# Designing an antibody against a small sulfur carrier protein

How does an antibody grip a surface that offers greasy patches, scattered charges and a tail with hardly any side chains? That is the problem posed by the molybdopterin synthase sulfur carrier subunit from Planctomycetota, a small protein whose family carries sulfur on a C-terminal Gly-Gly for molybdenum cofactor synthesis. Every structure and every outcome described here was computed, not measured in a laboratory.

Target sequence: MTVLLFARARDLLGIDRLEIDEAATVGDLRRRLTQLYPKLAGLAAVSAFAVNNEFASDTTPIPANAEVALLPPVSGG

Starting antibody, heavy and light variable domains: VH: DVQLQESGPSLVKPSQTLSLTCSVTGDSISDDPWSWIRKFPGNRLEYMGFVMGPRLTLYNPSLKSRISITRDTSKNQYYLDLNSVTTEDTATYYCANYDGVYWGQGTLVTVSA VL: DIVLTQSPATLSVTPGNSVSLSCRASQSLGYRLHWYQQKSHESPRLLIKYASQRASGIPSRFSGSGSGTDFTLSINSVETEDFGMYFCQQGFWGMGTFGGGTKLEIK

Structure prediction before any mutation:
């Protein structure tokens, strides 16, 4: 699946997308991102996700070939 | 220094489309998320939705059938279209960045016959 | 559908006194709750993010606390410029929902 990165998430990794093999739910994806990308871990813990342009919870299943977006929260000012 | 300014008509008739423009100066809109928020009479705030990048839009479910948020990076502007308005859509409309740090001054739109 | 309930609806205070404003969520937010101030004829102003972190330029008399479903905005020694509306906003489930607001007014 493709995970789109915006704003602070993109800046932390220097890239605008990740390719992740698979995750059954958004919660699984959050956990995978924390493990695979330590720099992203803090932000992933507090960010929301969208799956195919719909807001998602951690229990939301991720369909095959879904487009997922990591939606950063209100940033530190 | 980032500045946002709303523009558009102050009066719209019921059943028509409310169309607003947010002009952004001091930063590019190309990669960041940009929002529309409205304040009803009686001080209730409603987050309407945002646009981010070339293809990500997310809308408040209560508006999803009637709302469109688009952008034009060459003009550094983004837009709100709200279809089929009623008097209940009378509100002050704000553009703001996703983080809530920068806000426009707000524009009152009245929906009246 | 997350509902934020702010209380009281109106809070009257004499300048110099301290106040607390409540925001209660229908579901746990962890710490993903933000506070805004809006004075008459002004746009909203971000005060507190993530329950307790002051936004840039916000005076130290403003502080936030709480987690889960119960959150508090505290204003120590209220000043005359602090009167106006205060809103909480959830940032957990994507699009930020606002509470109904608390009006802070002079007693």
């Amino acid at each position: 699946m493709t995970v789109l990165l915006f704003a602070r998430a993109r800046d932390l990794l220097g890239i605008d997308r990740l390719e992740i093999d698979e995750a059954a739910t958004v919660g699984d994806l959050r956990r995978r991102l924390t493990q695979l990308y330590p720099k992203l871990a803090g932000l992933a813990a507090v960010s929301a996700f969208a799956v195919n342009n719909e807001f998602a919870s951690d229990t939301t299943p991720i369909p095959a070939n879904a487009e997922v977006a990591l939606l950063p929260p209100v940033s530190g000012g | 220094d980032v500045q946002l300014q709303e523009s558009g008509p102050s009066l719209v008739k019921p059943s028509q489309t409310l169309s607003l423009t947010c002009s952004v100066t001091g930063d590019s809109i190309s990669d960041d998320p940009w929002s529309w928020i409205r304040k009803f009479p009686g001080n209730r705030l409603e987050y309407m939705g945002f646009v981010m990048g070339p293809r990500l839009t997310l809308y408040n479910p209560s508006l999803k059938s009637r709302i469109s948020i688009t952008r034009d990076t060459s003009k550094n502007q983004y837009y709100l279209d709200l279809n089929s308005v009623t008097t209940e859509d009378t509100a002050t409309y704000y553009c703001a960045n996703y983080d809530g740090v920068y806000w426009g001054q707000g524009t009152l739109v009245t929906v009246s016959a | 559908d997350i509902v934020l309930t702010q209380s009281p609806a109106t809070l009257s205070v004499t300048p110099g006194n301290s106040v607390s404003l409540s925001c209660r969520a229908s579901q746990s937010l962890g710490y993903r709750l933000h506070w805004y101030q809006q004075k008459s004829h002004e746009s909203p102003r971000l005060l507190i993010k993530y329950a307790s972190q002051r936004a840039s330029g916000i005076p130290s008399r403003f502080s936030g606390s709480g987690s889960g479903t119960d959150f508090t905005l505290s204003i120590n020694s209220v000043e005359t410029e602090d009167f106006g509306m205060y809103f909480c906003q959830q940032g957990f489930w994507g699009m930020g929902t606002f509470g109904g607001g608390t009006k802070l007014e002079i007693k």

Residues are numbered sequentially along each chain. On the target, F6, A69 and L71 form a hydrophobic area, with F55 and V46 offering further greasy surface. R10, R30, E54 and E67 bring charge. The tail from P72 to G77 is mostly proline, glycine and small side chains, so much of what it offers is backbone. In the starting design, the heavy chain covered the hydrophobic area, the light chain lay over the A45–S57 region, and both reached the tail.

Each variant below is compared with the parent, meaning the best design up to that point.

## 1. Heavy-chain L56Y with light-chain W93D

This variant paired a substitution in CDR-H2 with one in CDR-L3. It was far superior to the parent by the score and became the new parent. Heavy-chain L56 had rested on the target's F6 and A69; Y56 kept both and added L4. Light-chain W93 had covered A56 and S57, while D93 made only slight contact there. A larger aromatic side chain plausibly suits the greasy patch, but the two substitutions came together, so neither can claim the gain.

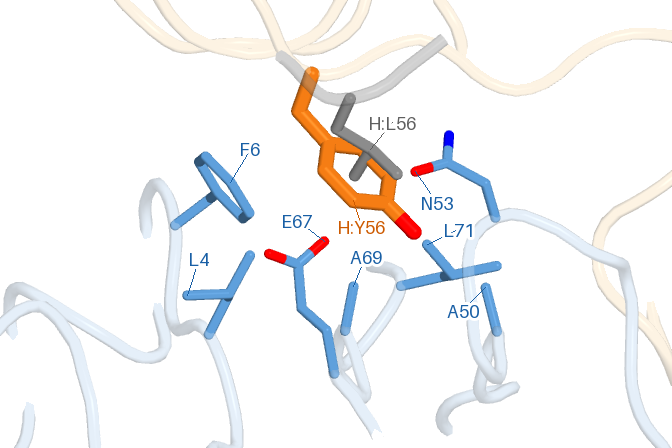
Heavy-chain L56Y beside target residues L4, F6 and A69, with the old side chain in gray, the new one in orange and the target in blue. Here and below, any dashes link polar atoms that lie close in one sampled model; the discussion ignores those that don't recur across predictions.

## 2. Heavy-chain T57I with heavy-chain L58I

Two neighbors in CDR-H2 both became isoleucine. Predicted binding was much weaker, and the parent stayed. The backbone hydrogen bond from position 57 to the target's N53 survived. At position 58, leucine had touched A50, N53, E54, F55 and L71, whereas isoleucine kept only N53 and F55. The differently branched side chain may fill this pocket less well, though the pair does not separate the two effects.

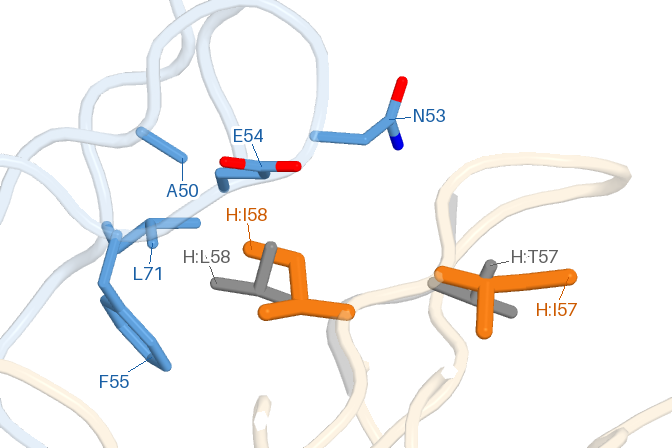
Heavy-chain T57I and L58I near target residues A50, N53, E54, F55 and L71.

## 3. Light-chain G96V

Here a CDR-L3 glycine gained a small hydrophobic side chain. Predicted binding was improved, and the substitution was carried forward. G96 had no lasting contact with the target; V96 lightly touched F55, a reasonable match of greasy with greasy. Elsewhere, heavy-chain D99 and light-chain K49 gained hydrogen bonds to S75, while heavy-chain D31 lost its contact with R10. The touch on F55 is too slight to explain the gain by itself.

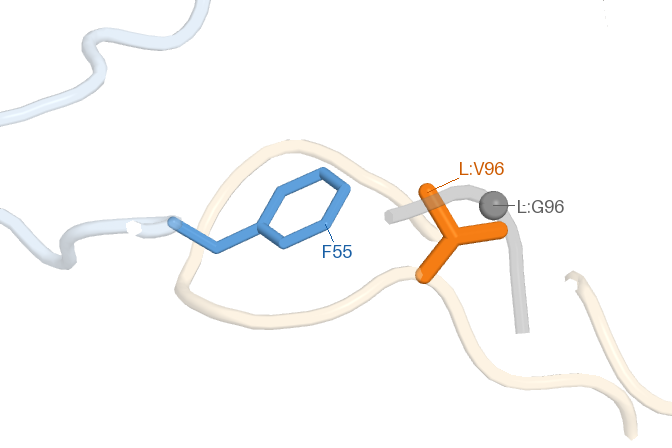
Light-chain G96V close to target residue F55.

## 4. Light-chain Y31F

This CDR-L1 substitution removed only a hydroxyl group. Predicted binding was essentially unchanged, so the parent was kept. Both tyrosine and phenylalanine lay against the target's V46. The likely reading is that the aromatic ring makes the useful contact and the hydroxyl adds little.

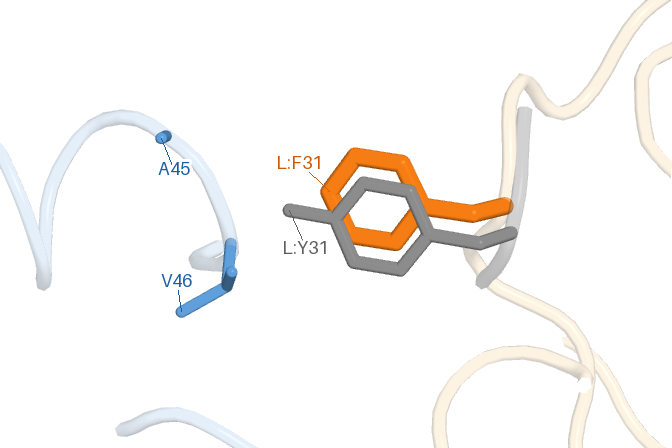
Light-chain Y31F facing target residues A45 and V46.

## 5. Light-chain F92T

In CDR-L3, a large aromatic residue gave way to a small polar one. The variant scored about level with its parent and was not adopted. F92 had spread over the target's R30, V46, S47 and D58; T92 only grazed A48. Heavy-chain D99 also lost its hydrogen bonds to S75, but heavy-chain L58, P61 and Y98 picked up contacts with L71, F55 and V74 respectively. Those hydrophobic gains may have offset the losses.

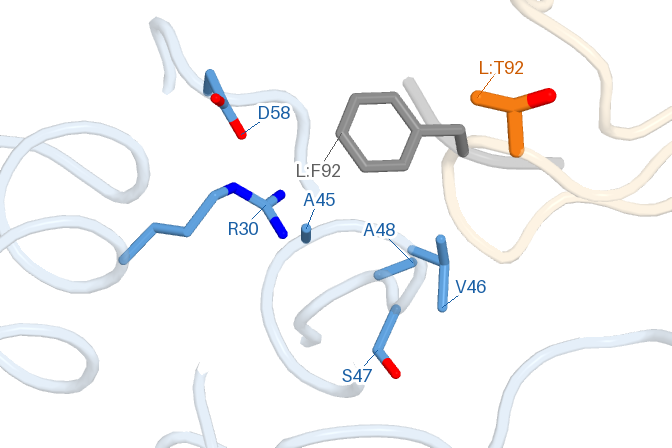
Light-chain F92T near target residues R30, V46, S47, A48 and D58.

## 6. Light-chain D93N

Position 93 in CDR-L3 changed again, from aspartate to its neutral counterpart. The variant was superior by the score and became the parent. D93 had sat against S57, and N93 made light contact with A56 and S57. Since the aspartate had no positively charged partner among its contacts, shedding the charge may have helped. Heavy-chain Y98 also gained P73 and V74, while heavy-chain D99 lost its side-chain hydrogen bonds to S75.

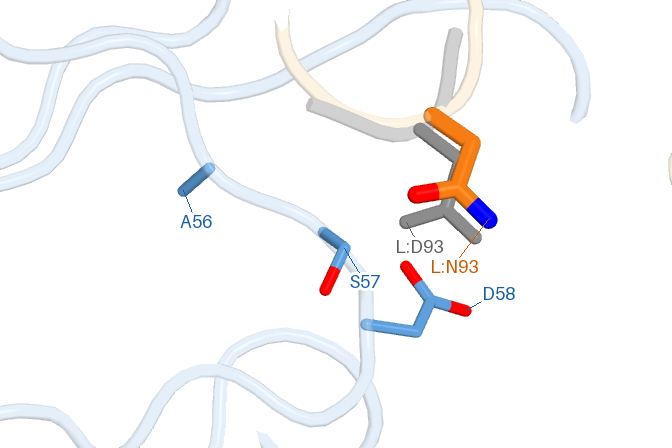
Light-chain D93N beside target residues A56, S57 and D58.

## 7. Heavy-chain D99Y

This substitution put an aromatic residue in CDR-H3, facing the target's tail. Predicted binding was stronger, and Y99 was carried forward. D99 had touched S75 and shared a backbone-to-backbone hydrogen bond with V74. Y99 instead covered P72 and G77, with its backbone bonded to that of G76. The side chain of heavy-chain Y98 also gained a hydrogen bond to the backbone of P72. A broad aromatic side chain probably suits this uncharged stretch better than a small acid does.

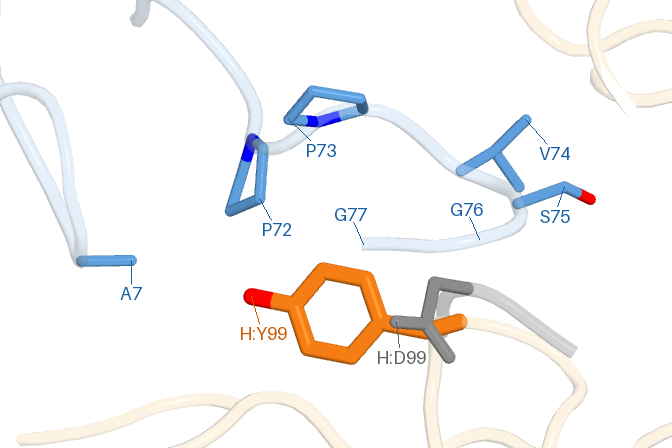
Heavy-chain D99Y along the target's tail, with P72, V74, S75, G76 and G77 among the residues drawn.

## 8. Heavy-chain L58H with light-chain G91N

One substitution fell in CDR-H2 and the other in CDR-L3. The result was far inferior by the score, and the parent stood. In the parent, L58 reached A50, N53, E54, F55 and L71, while G91 lightly touched A48 and V74. The variant's binding mode could not be modelled reliably, so its new contacts are unknown. Histidine is more polar than leucine and may fit a largely hydrophobic pocket poorly, but G91N could share the blame.

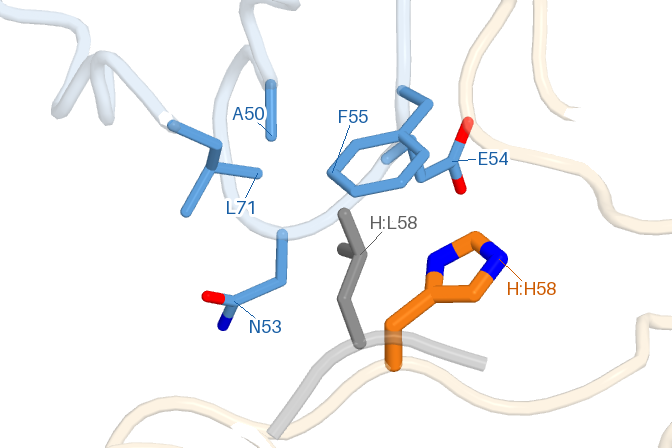
Heavy-chain L58H near target residues A50, N53, E54, F55 and L71.

## 9. Heavy-chain Y98V

A CDR-H3 tyrosine became a much smaller valine. Predicted binding held steady, and the parent was retained. Y98 had touched P72, P73 and V74, and its side chain had bonded to the backbone of P72. V98 kept only V74, plus a backbone-to-backbone hydrogen bond with S75. Neighbors filled in: heavy-chain P33 met P72, and heavy-chain Y99 met P73. That compensation may be why the loss cost so little.

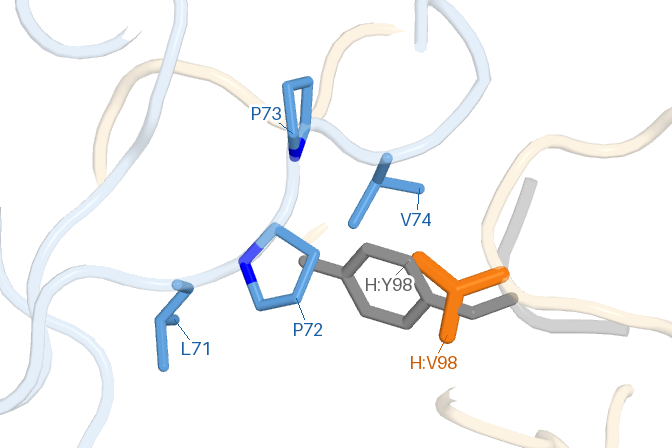
Heavy-chain Y98V against target residues P72, P73 and V74.

## 10. Light-chain G94N

This substitution placed a polar side chain on a CDR-L3 glycine. Predicted binding was sharply reduced, and G94 stayed. Yet the one contact listed here, a backbone-to-backbone hydrogen bond with the target's A56, was present both before and after. The contacts therefore do not explain the drop; perhaps there is little room for any added side chain.

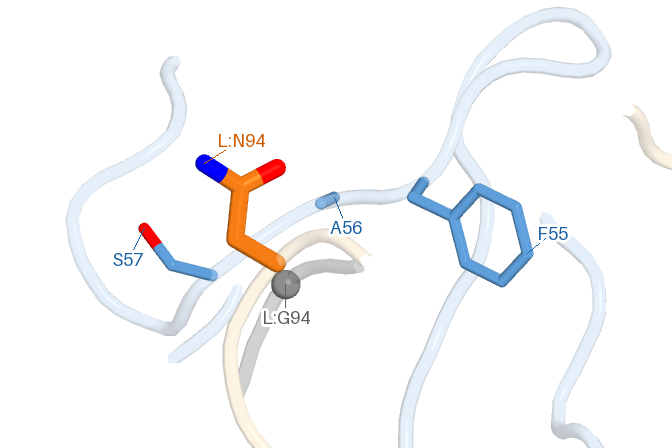
Light-chain G94N beside target residues F55, A56 and S57.

## 11. Heavy-chain Y99T with light-chain H34Y

CDR-H3 lost an aromatic residue while CDR-L1 gained one. This variant was far inferior to the parent, which remained in place. T99 touched V74 but gave up P72, G77 and the backbone bond with G76. Light-chain Y34 moved from histidine's contact, S75, to V74. Heavy-chain Y98 also lost its hydrogen bond to the backbone of P72. Threonine may be too small to cover the tail, though H34Y could have contributed.

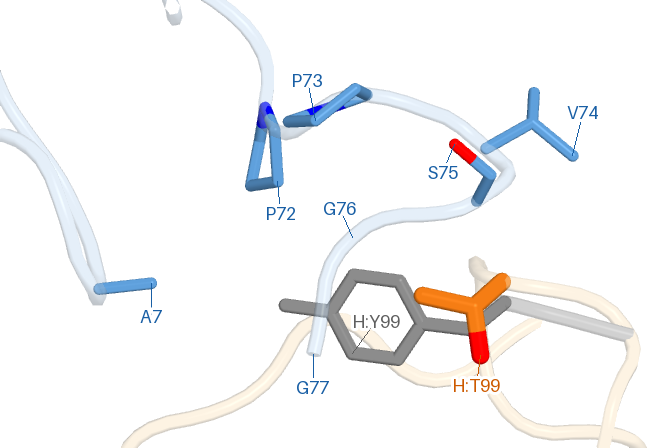
Heavy-chain Y99T at the target's tail, with P72, V74, G76 and G77 among the residues drawn.

## 12. Heavy-chain Y99Q

Position 99 was substituted alone this time, with a longer polar side chain. Predicted binding was weaker, and Y99 was kept. Q99 found V74, S75 and G76, but lost P72, G77 and the backbone-to-backbone bond with G76. The hydrogen bond from heavy-chain Y98 to P72 disappeared as well. Length alone does not seem to replace an aromatic ring here.

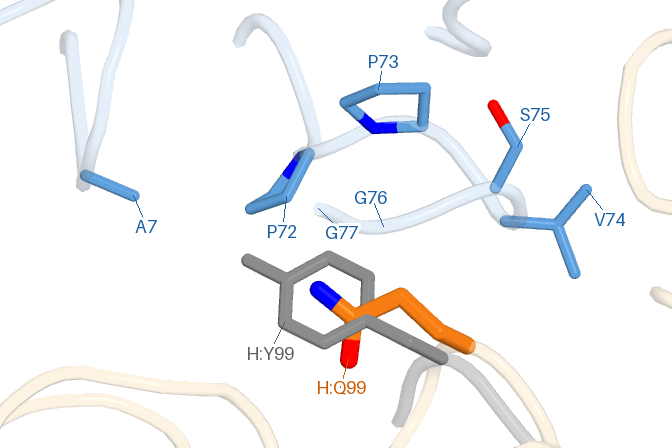
Heavy-chain Y99Q at the target's tail, near P72, V74, S75, G76 and G77.

## 13. Light-chain Y31N with light-chain G94S

These substitutions fell in CDR-L1 and CDR-L3. By the score the variant was far inferior, so neither was adopted. N31 lost the contact with the target's V46, as might be expected when a small polar group replaces an aromatic ring. S94 kept the backbone-to-backbone hydrogen bond with A56. How much each substitution cost cannot be told from the pair.

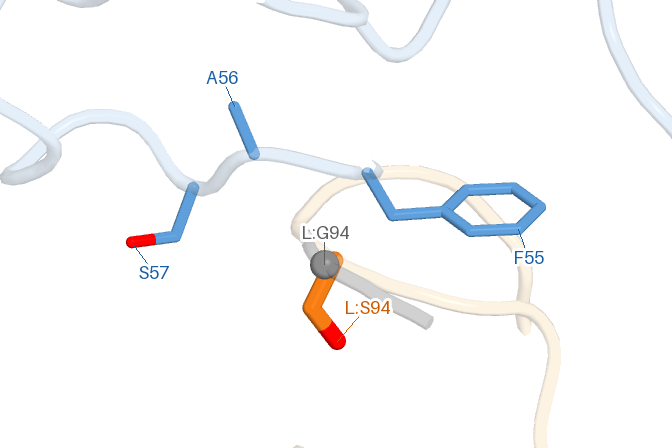
Light-chain G94S beside target residues F55, A56 and S57.

## 14. Light-chain F92D

CDR-L3 position 92 now received an acid. Predicted binding was reduced, and the parent stayed. F92 had rested on R30 and V46; D92 turned to V74, touching it and hydrogen-bonding to its backbone. Light-chain Y31 lost V46, and light-chain R32 came close to R30, a pairing of like charges. Because threonine had also given up the phenylalanine's contacts without a clear penalty, the aspartate's charge beside a greasy valine may be the greater problem.

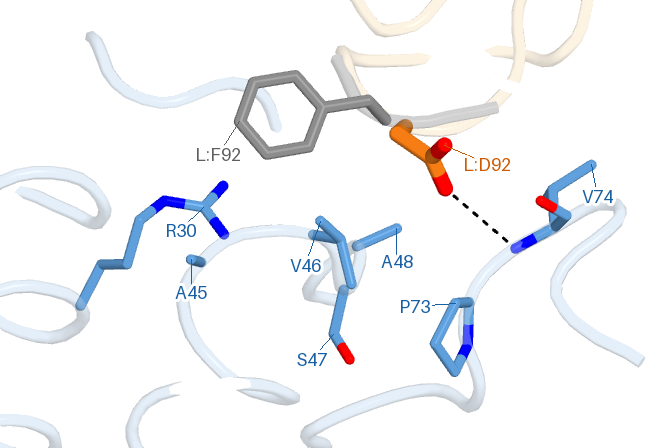
Light-chain F92D near target residues R30, V46, P73 and V74.

## 15. Heavy-chain Y98E

In CDR-H3, tyrosine became a charged glutamate. The predicted change in binding was negligible, and the parent was kept. E98 gave up P72, P73 and V74 for contact with S75, including hydrogen bonds to its side chain and backbone. Heavy-chain Y99 lost G77 but gained a hydrogen bond to the backbone of P72. New polar contacts may have balanced the lost hydrophobic ones.

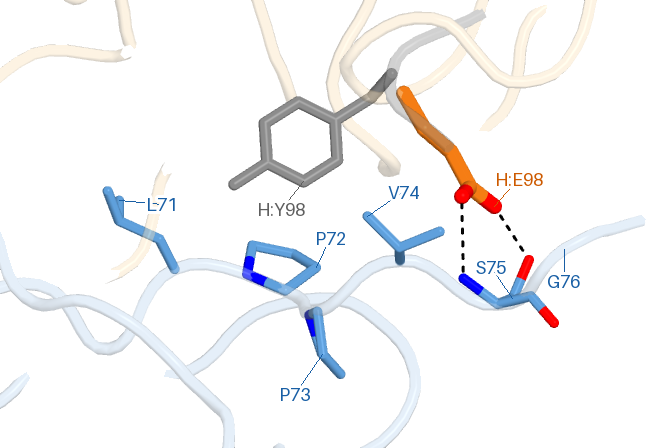
Heavy-chain Y98E near target residues P72, P73, V74 and S75.

## 16. Heavy-chain D31P with heavy-chain L58I

This pair joined a CDR-H1 substitution to one in CDR-H2. Predicted binding was weaker, and the parent held. D31 had formed a salt bridge with the target's R10, which uncharged proline cannot do; P31 merely brushed against it. I58 kept N53, E54, F55 and L71 but lost A50. The missing salt bridge is a plausible cause, yet the isoleucine may have added to the cost.

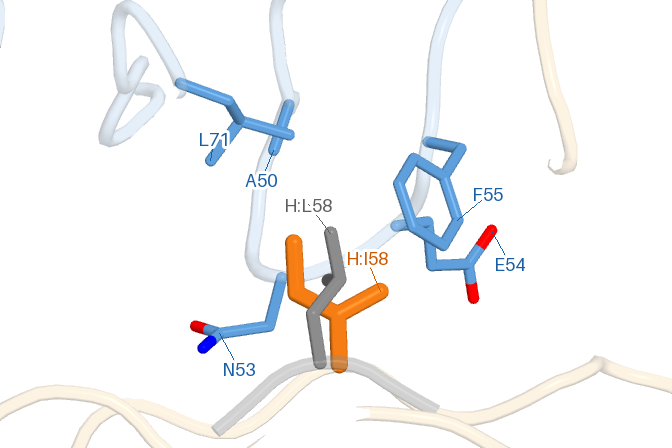
Heavy-chain L58I near target residues A50, N53, E54, F55 and L71.

## 17. Heavy-chain L58W

Position 58 in CDR-H2 was substituted alone, by the bulkiest side chain of all. The variant was far inferior by the score, leaving the parent unchanged. Leucine's five target contacts, A50, N53, E54, F55 and L71, have no dependable counterpart, because the variant's binding mode could not be modelled with confidence. Tryptophan may simply be too large for the space leucine fills.

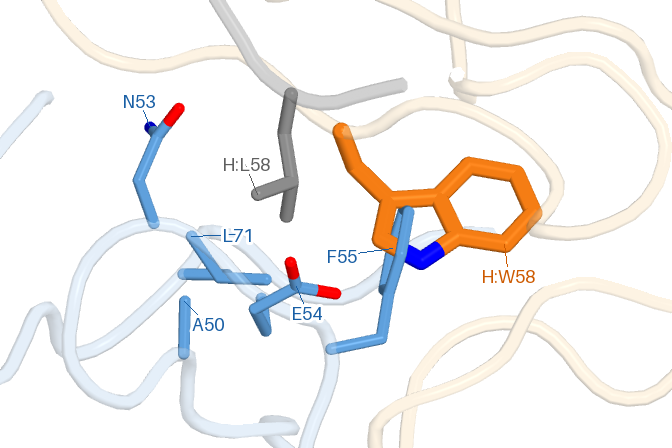
Heavy-chain L58W laid onto the earlier design's pose, near target residues A50, N53, E54, F55 and L71.

## The best design

The best design is the variant from trial 7. It carries heavy-chain L56Y and D99Y with light-chain D93N and G96V, where position 93 began as tryptophan. Its predicted binding is far stronger than that of the starting antibody.

Final antibody, heavy and light variable domains: VH: DVQLQESGPSLVKPSQTLSLTCSVTGDSISDDPWSWIRKFPGNRLEYMGFVMGPRYTLYNPSLKSRISITRDTSKNQYYLDLNSVTTEDTATYYCANYYGVYWGQGTLVTVSA VL: DIVLTQSPATLSVTPGNSVSLSCRASQSLGYRLHWYQQKSHESPRLLIKYASQRASGIPSRFSGSGSGTDFTLSINSVETEDFGMYFCQQGFNGMVTFGGGTKLEIK

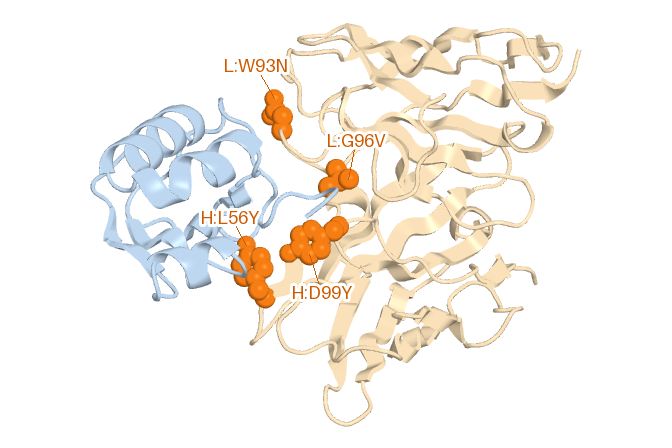
The whole final complex, with the target in pale blue, the antibody in pale orange and the side chains that differ from the start as orange spheres.

## What this target wants from a binder

The predictions favor a leucine at heavy-chain 58, in the pocket formed by A50, N53, E54, F55 and L71. Tryptophan failed there on its own by a wide margin, and isoleucine and histidine appeared only in losing pairs. Nearby, a tyrosine at heavy-chain 56 suits L4, F6 and A69, although its gain was shared with a second substitution.

Against the tail, heavy-chain 99 favors tyrosine: aspartate and glutamine were each predicted to be weaker in single comparisons. Heavy-chain 98 is more forgiving, accepting tyrosine, valine or glutamate.

On the light chain, position 94 is best left as glycine, since asparagine alone was costly. Position 96 favors valine over glycine, and position 93 favors neutral asparagine over aspartate. Position 92 tolerates phenylalanine or threonine but not aspartate. At position 31, an aromatic ring against V46 is a sound choice, with or without the hydroxyl.

Keeping heavy-chain D31 opposite R10 also looks prudent, though its loss was tested only alongside another substitution. What to avoid, then, is bulk or polarity in the leucine pocket, side chains at light-chain 94, and an acid at light-chain 92.